# Designing a nanobody against a Rhodospirillales STAS domain protein

A tryptophan on a helical face was the most distinctive residue at this site on a STAS domain-containing protein from Rhodospirillales. A phenylalanine and a leucine extended its hydrophobic surface, with charged residues around the edges. All structures and binding effects here were computed, and none has been tested experimentally.

Target sequence: MQAAERTYPVDVPGVGHFVFRKRLIRDQIRIQAEAVRITGGPTDDPDLKDISLAMATLIVLIKEAPAGWNVEYLDPLDRDVSAELWKVFGALRVAEDRFRGGA

Starting nanobody sequence: QVQLVESGGGSVQAGGSLRLSCAASGNIDGILAVGWFRQAPGKEREGVAALGTVFDRTYYADSVKGRFTVSLDNAKNTVYLQMNSLKPEDTALYYCAAGEDYYQGEVLIPENYDYWGQGTQVTVSA

Computed backbone of the complex, before any changes:
Amino acid sequence: MQAAERTYPVDVPGVGHFVFRKRLIRDQIRIQAEAVRITGGPTDDPDLKDISLAMATLIVLIKEAPAGWNVEYLDPLDRDVSAELWKVFGALRVAEDRFRGGA
Amino acid sequence: QVQLVESGGGSVQAGGSLRLSCAASGNIDGILAVGWFRQAPGKEREGVAALGTVFDRTYYADSVKGRFTVSLDNAKNTVYLQMNSLKPEDTALYYCAAGEDYYQGEVLIPENYDYWGQGTQVTVSA
């Protein structure tokens, strides 16, 4: 793996067009570190674990996003904006499964 | 569009068990939440059990915790509700629902769901 970074485009309904990087082993390491940074240390709260992992994954794997879209600036007090995180993350997971031949 | 078809309802005596099934079809790739809801006559529809599809995170109403289990079979696109230790208070019309948005911490709220089945009756006699 060297010259070209593998990416794939994903249209997320109601949010916009994204380009994601193909997930590599080093990206998993970065995602883990970023998730711990977001929570400020280890946590046993399952909801905080889920949202921090989703945020960390998007921070590491998004190559292109709609203008003005940034996972770190989503307003947590606006439930529709917070749900947008899950819509984008869910779309990434569907694309990754399709890439691996999942259904 | 997503279609949901429930089955498995019926009559049972208190202490018994039933397993409800909800077969999903159509364009299900965008579904981020699935759940079971119930409505007794003269009452508002209430959340029973729900699951976020991305992490398979499960949520239960306090009244059913330890007795009911929600699960998802991705190979069959089917959501199950295993109901054990049934009580007369569990008598209701049970609905399967699916949502295109996931509202973390608010998955037992019927207004957050986009697609609904027709319901299956559960009757628990004393």
């Amino acid at each position: 793996m060297q010259a070209a970074e593998r990416t794939y485009p994903v249209d997320v309904p109601g949010v916009g067009h994204f380009v994601f990087r193909k997930r590599l082993i080093r990206d998993q390491i970065r995602i883990q570190a970023e998730a711990v940074r977001i929570t400020g240390g280890p946590t046993d709260d399952p909801d905080l674990k889920d949202i921090s992992l989703a945020m960390a994954t998007l921070i590491v794997l998004i190559k292109e996003a709609p203008a003005g879209w940034n996972v770190e600036y989503l307003d947590p007090l606006d439930r529709d904006v917070s749900a947008e995180l899950w819509k984008v993350f869910g779309a990434l997971r569907v694309a990754e499964d399709r890439f691996r031949g999942g259904a | 569009q997503v279609q949901l078809v429930e089955s498995g309802g019926g009559s049972v005596q208190a202490g018994g068990s039933l397993r409800l099934s909800c077969a999903a079809s159509g364009n299900i790739d965008g579904i981020l939440a699935v759940g079971w809801f119930r409505q007794a006559p003269g009452k508002e529809r209430e959340g029973v059990a729900a699951l976020g599809t991305v992490f398979d995170r499960t949520y239960y109403a306090d009244s059913v915790k330890g007795r009911f289990t929600v699960s998802l079979d991705n190979a069959k696109n089917t959501v199950y509700l295993q109901m054990n230790s049934l009580k007369p208070e569990d008598t209701a019309l049970y609905y399967c629902a699916a949502g295109e948005d996931y509202y973390q911490g608010e998955v037992l709220i019927p207004e957050n769901y986009d697609y609904w089945g027709q319901g299956t009756q559960v009757t628990v006699s004393a």

Numbering runs sequentially along each chain and follows no antibody scheme. Each variant was built on, and compared with, the best design so far, called the template. Mutations are always in the nanobody.

## The rim at Arg79 and Val94

Binding with Asn112→Ala, in CDR3, was predicted to worsen sharply. The asparagine had hydrogen-bonded to the target's Arg79, whereas the variant could not be docked reliably. Alanine's methyl group cannot accept a hydrogen bond, which suggests that this position needed a polar partner for the arginine.

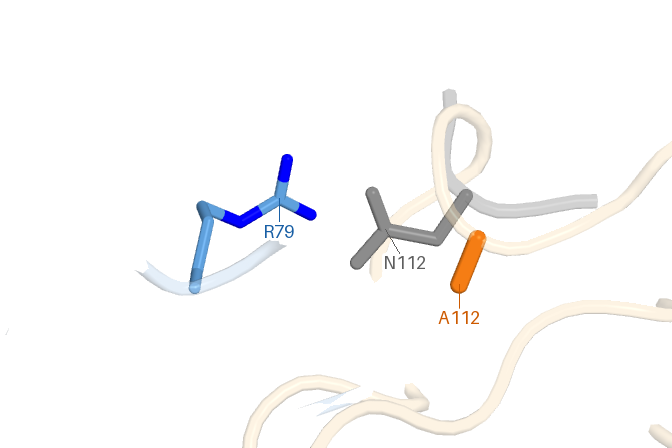
Asn112→Ala overlaid on the template's pose near Arg79, with the old side chain gray, the new one orange and target residues blue. These views use one predicted model apiece and draw its polar contacts as dashes; the text goes by what most predictions agree on, which may be fewer bonds.

The predicted affinity of Asp29→Gly, in CDR1, was badly compromised. Asp29 had rested against the target's Val94 and formed a salt bridge with its Arg98, and no dependable complex emerged without it. Glycine removes both the contact surface and the charge, and may also have loosened the loop. Asp29 stayed.

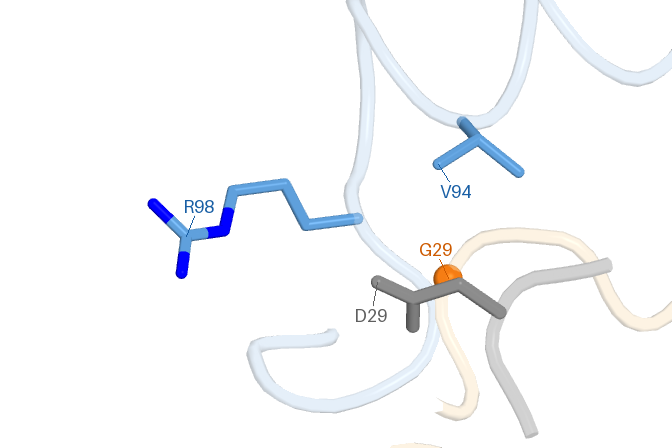
Asp29→Gly with the target's Val94 and Arg98.

Our model suggested that Asn112→Asp enhanced recognition of the target. The hydrogen bond to the target's Arg79 became a salt bridge. Aspartate is almost the same shape as asparagine, so it probably added charge attraction without disturbing the geometry. This variant became the template.

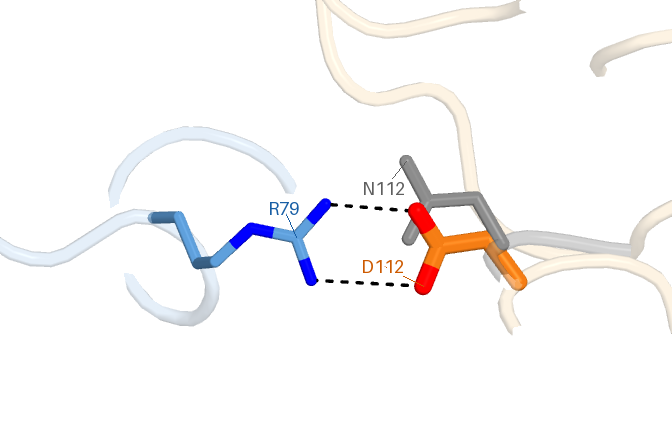
Asn112→Asp with the target's Arg79.

## CDR2 and CDR3 along the helices

Binding with Val54→Phe in CDR2 plus Gln104→Arg in CDR3 was computed to be far worse. Val54 had touched the target's Phe89, while Gln104 had hydrogen-bonded to the backbone of the target's Asp47 and lain against that residue and Trp86. The variant found no convincing placement. Both replacements are larger and could have crowded the interface, but their effects could not be separated.

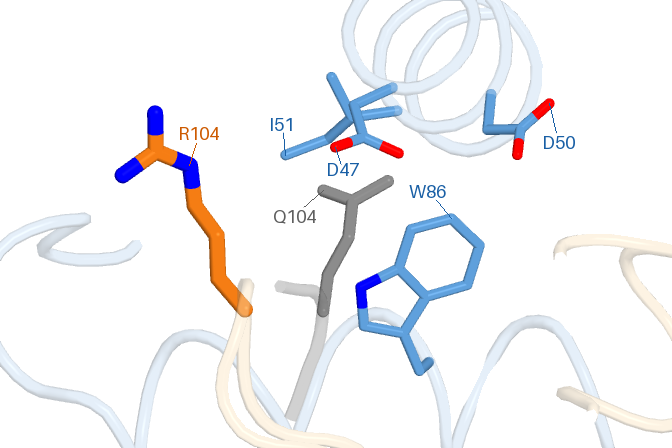
Gln104→Arg overlaid on the template's pose, with the target's Asp47, Asp50, Ile51 and Trp86.

Predicted affinity fell steeply with Glu106→Asp, in CDR3. The glutamate had formed a salt bridge with the target's Arg79, and the variant's binding mode was uncertain. The charge was unchanged, so reach is the likely explanation: aspartate is one methylene shorter. The template kept Glu106.

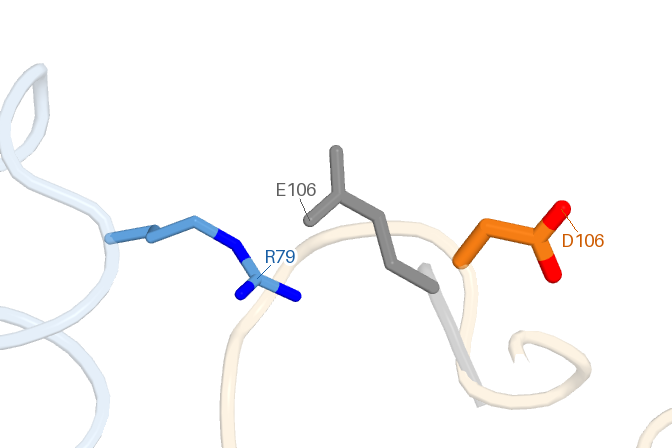
Glu106→Asp overlaid on the template's pose, with the target's Arg79.

The model suggested that Thr53→Glu, in CDR2, severely hindered recognition. Thr53 had made no consistent contact with the target, so lost contacts do not explain why the variant failed to settle into a clear pose. A long, charged side chain may have disturbed the loop.

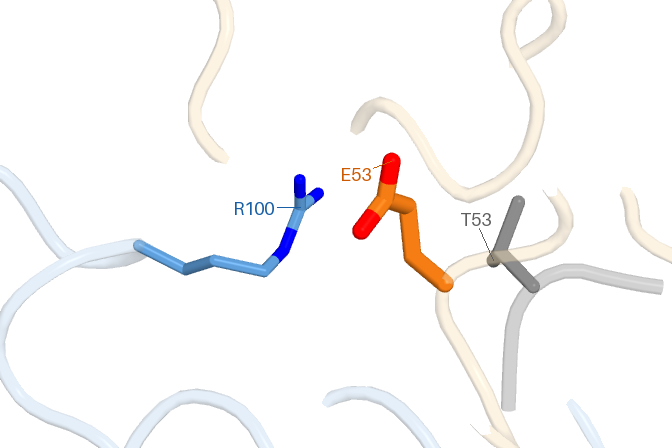
Thr53→Glu with the target's Arg100.

Binding with Thr53→Ser plus Ile109→Val, in CDR3, was also predicted to be much poorer. Thr53 lay outside the regular contacts, Ile109 had only grazed the target's Arg79, and the variant gave no trustworthy complex. Each mutation removes just a methyl group. The contacts offer little explanation, though either residue might have supported its loop's shape.

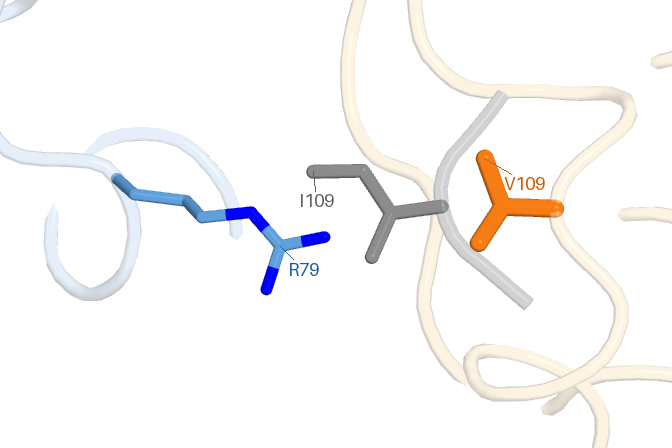
Ile109→Val with the target's Arg79.

Expected affinity dropped heavily with Tyr103→Glu, in CDR3. The tyrosine had lain against the target's Arg79 and Ala83, while the glutamate variant could not be placed with confidence. An acid might seem a natural partner for arginine, but it evidently could not replace the broad phenolic side chain here.

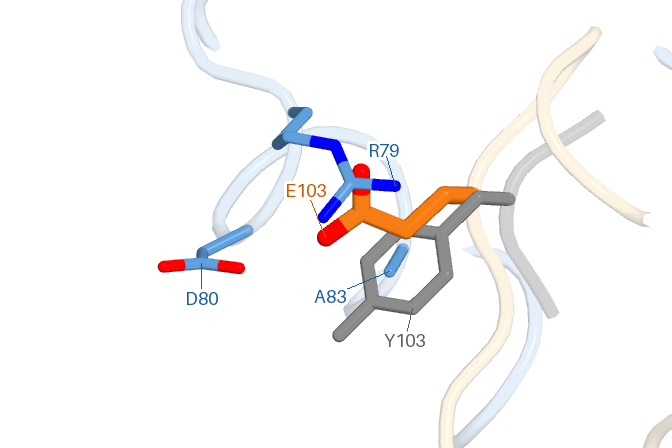
Tyr103→Glu overlaid on the template's pose, with the target's Arg79, Asp80 and Ala83.

Our model indicated that Arg57→Tyr, in CDR2, greatly impaired recognition. Arg57 had leaned on the target's Pro46 and formed a salt bridge with its Asp50. No reliable pose remained after the change. Tyrosine can stack on proline but has no positive charge, so the missing salt bridge was a plausible cause.

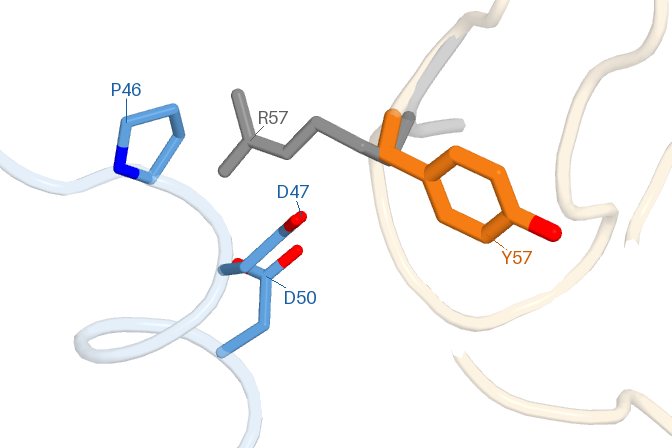
Arg57→Tyr overlaid on the template's pose, with the target's Pro46, Asp47 and Asp50.

## The surface around Trp86

Binding with Leu32→Ser in CDR1 plus Tyr102→Ser in CDR3 was modeled as far weaker. Both original residues had pressed against the target's Trp86, and Leu32 had also touched its Lys87. The variant's placement was unresolved. Small polar serines would probably leave the indole ring poorly covered, although neither mutation was tested alone.

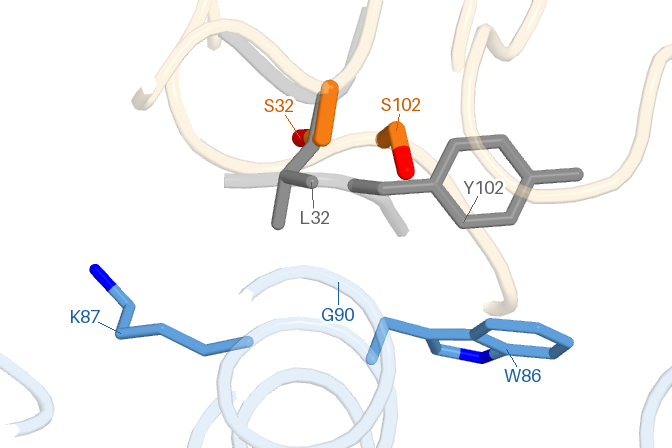
Leu32→Ser and Tyr102→Ser overlaid on the template's pose, with the target's Trp86, Lys87 and Gly90.

Predicted affinity for Tyr102→Pro plus Asp112→Leu was severely compromised. The pair removed an aromatic contact with the target's Trp86 and a salt bridge to its Arg79, and no credible complex formed. Proline also restricts the backbone, and leucine cannot pair with a charge, so either mutation could have been responsible. The template still carried only Asn112→Asp.

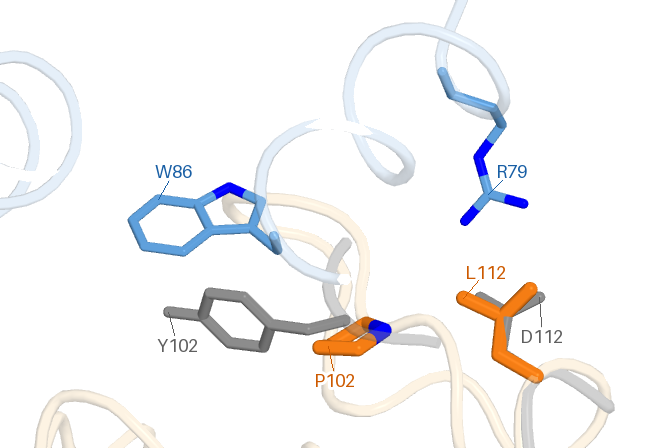
Tyr102→Pro and Asp112→Leu overlaid on the template's pose, with the target's Arg79 and Trp86.

## The CDR2 loop and the interface tyrosines

The model suggested that Asp56→Gly, in CDR2, enhanced recognition. Neither residue made a persistent contact with the target, so direct interactions do not explain the gain. Glycine may have eased the turn between the nanobody's Phe55 and Arg57, or removing a negative charge may have helped near the target's acidic residues. The mutation was carried forward.

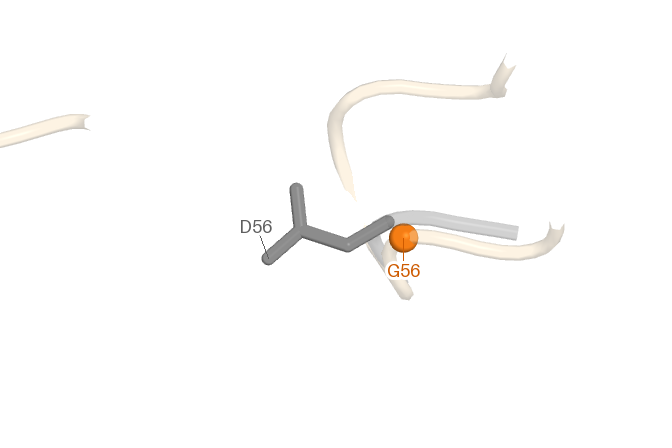
Asp56→Gly, with no target residue close enough to be drawn.

Binding with Tyr59→Arg, in CDR2, was predicted to deteriorate greatly. Tyr59 had both hydrogen-bonded to and rested against the target's Asp47, and the variant had no well-defined pose. Arginine complements aspartate in charge, but its flexible chain probably could not reproduce the fit of a rigid ring with a hydroxyl at its tip.

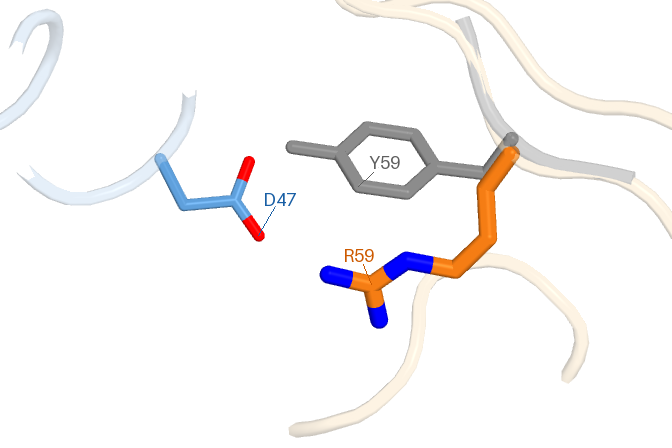
Tyr59→Arg overlaid on the template's pose, with the target's Asp47.

Computed affinity was much lower for Tyr103→Phe. The ring that had contacted the target's Arg79 and Ala83 was retained, yet docking became unreliable. Together with the glutamate result, this implied that both ring and hydroxyl mattered. Tyr103 had shown no hydrogen bond to the target, so the hydroxyl's role remained unexplained.

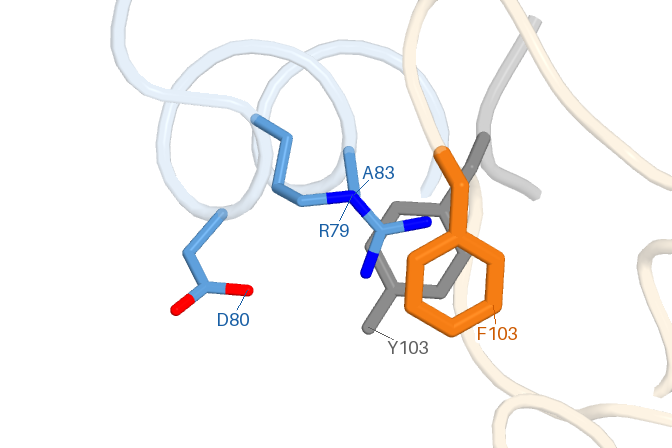
Tyr103→Phe overlaid on the template's pose, with the target's Arg79, Asp80 and Ala83.

## The Phe89 patch and the surrounding salt bridges

Our model suggested that Val54→Ile plus Glu106→Asp strongly hindered recognition. In this template Val54 had touched the target's Phe89 and Arg93, and Glu106 had paired with its Arg79. The variant yielded no dependable pose. Glu106→Asp had already been very damaging alone, so the result said little about isoleucine.

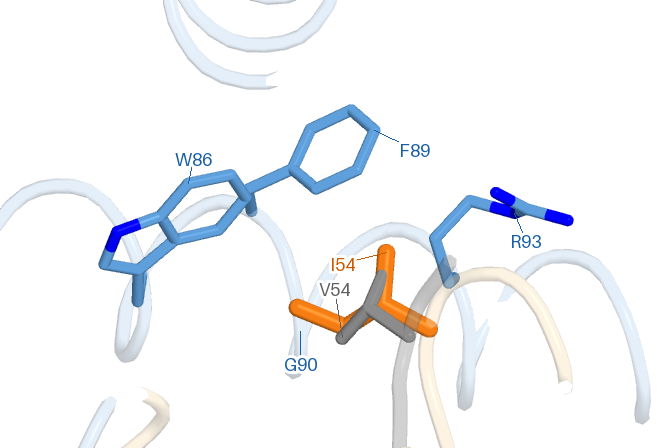
Val54→Ile with the target's Trp86, Phe89, Gly90 and Arg93.

Binding with Val54→Leu plus Arg57→Gln was expected to be far worse. These mutations enlarged the side chain facing the target's Phe89 and Arg93 and removed the charge paired with its Asp50. The complex could not be modeled with confidence. Losing Arg57 was a reasonable suspect given the tyrosine result, but this variant did not isolate it.

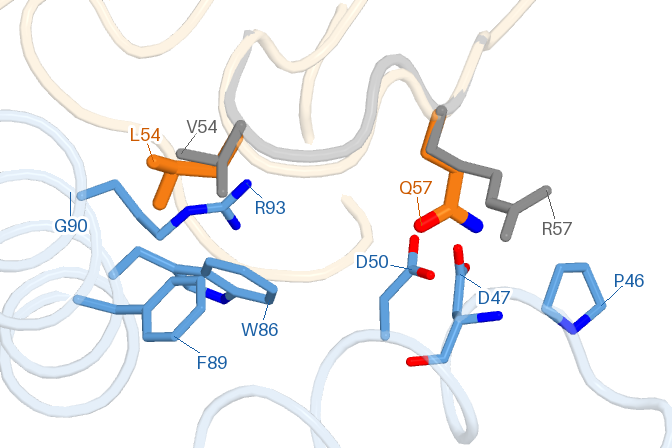
Val54→Leu and Arg57→Gln overlaid on the template's pose, with the target's Pro46, Asp47, Asp50, Trp86, Phe89, Gly90 and Arg93.

Predicted affinity improved with Val54→Leu plus Asp101→Ala, in CDR3. Leu54 kept the contact with the target's Phe89, reached its Gly90 and made a backbone hydrogen bond to its Arg93. Ala101 gave up the aspartate's salt bridge to the target's Lys87 and made no lasting contact. Leucine may have filled the space over Gly90 better than valine, but neither mutation can take the credit alone. Leucine's acceptance here also strengthened the suspicion against Arg57→Gln. Both mutations entered the template.

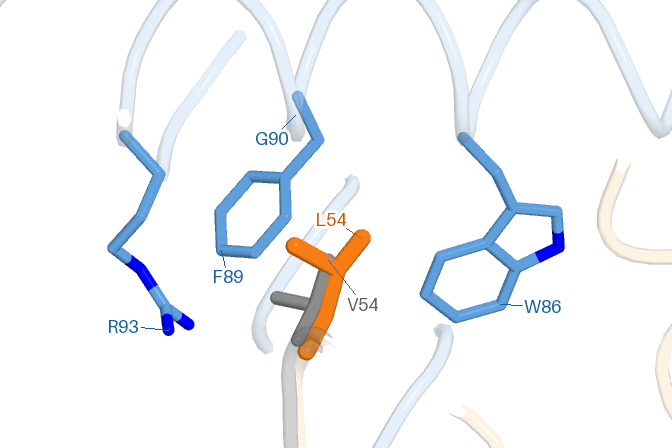
Val54→Leu with the target's Trp86, Phe89, Gly90 and Arg93.

The model indicated that Leu54→Phe plus Asp112→Glu greatly hindered recognition. Phe54 touched the target's Trp86 as well as Phe89 and Gly90, but the backbone hydrogen bond to its Arg93 disappeared. Glu112 kept the salt bridge to the target's Arg79, while elsewhere the nanobody's Tyr59 no longer rested against the target's Asp47. One or both larger side chains may have shifted the nanobody out of its best fit, and the template was kept.

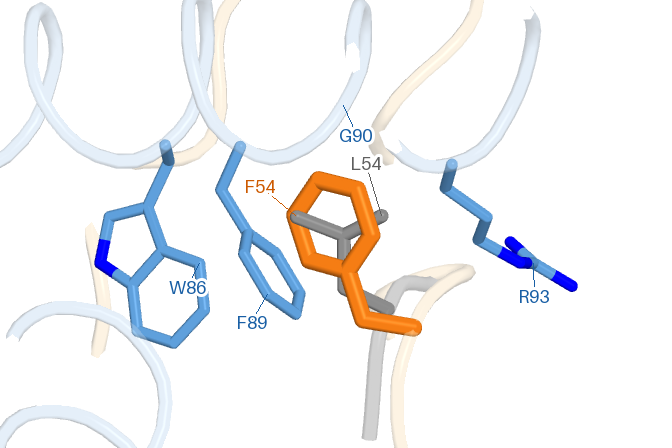
Leu54→Phe with the target's Trp86, Phe89, Gly90 and Arg93.

## The whole interface

The best design combined Val54→Leu, Asp56→Gly, Asp101→Ala and Asn112→Asp. Its predicted binding was far better than that of the starting nanobody, and its interface was modeled with confidence.

Final sequence: QVQLVESGGGSVQAGGSLRLSCAASGNIDGILAVGWFRQAPGKEREGVAALGTLFGRTYYADSVKGRFTVSLDNAKNTVYLQMNSLKPEDTALYYCAAGEAYYQGEVLIPEDYDYWGQGTQVTVSA

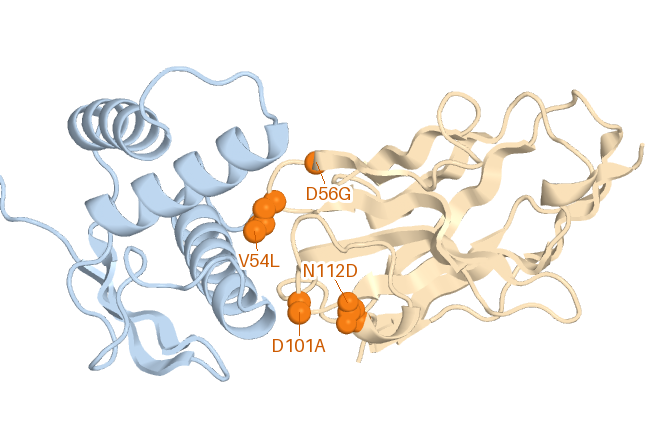
The final complex, with the target pale blue, the nanobody pale orange and the side chains that differ from the start as orange spheres.

The predictions favored hydrophobic and aromatic cover for the center of this site. The nanobody's Leu32, Phe55 and Tyr102 surrounded the target's Trp86, and Phe55, which was never varied, also reached its Asp50, Leu53 and Phe89. Leucine at nanobody position 54 suited the target's Phe89 and Gly90, at least alongside Ala101. Both variants with phenylalanine there fared badly, though each carried another mutation.

At the rim, the predictions favored polar groups with the right reach. The target's Arg79 was best served by Glu106 and Asp112, with Tyr103 alongside. Its Asp50 paired with Arg57, and its Asp47 with Tyr59 and the side-chain amide of residue Gln104. The nanobody's Asp29 was worth keeping beside the target's Val94, although its salt bridge to Arg98 was absent from the final model. The bridge to the target's Lys87 proved dispensable in the final combination, and glycine was preferred to aspartate at nanobody position 56.

The modeled results argued against stripping side chains from around the target's Trp86, removing partners of its Arg79 or Asp50, and trading interface tyrosines for charged residues. They also warned against assuming that a conservative change is safe, since Glu106→Asp and Tyr103→Phe each caused a large predicted loss of binding.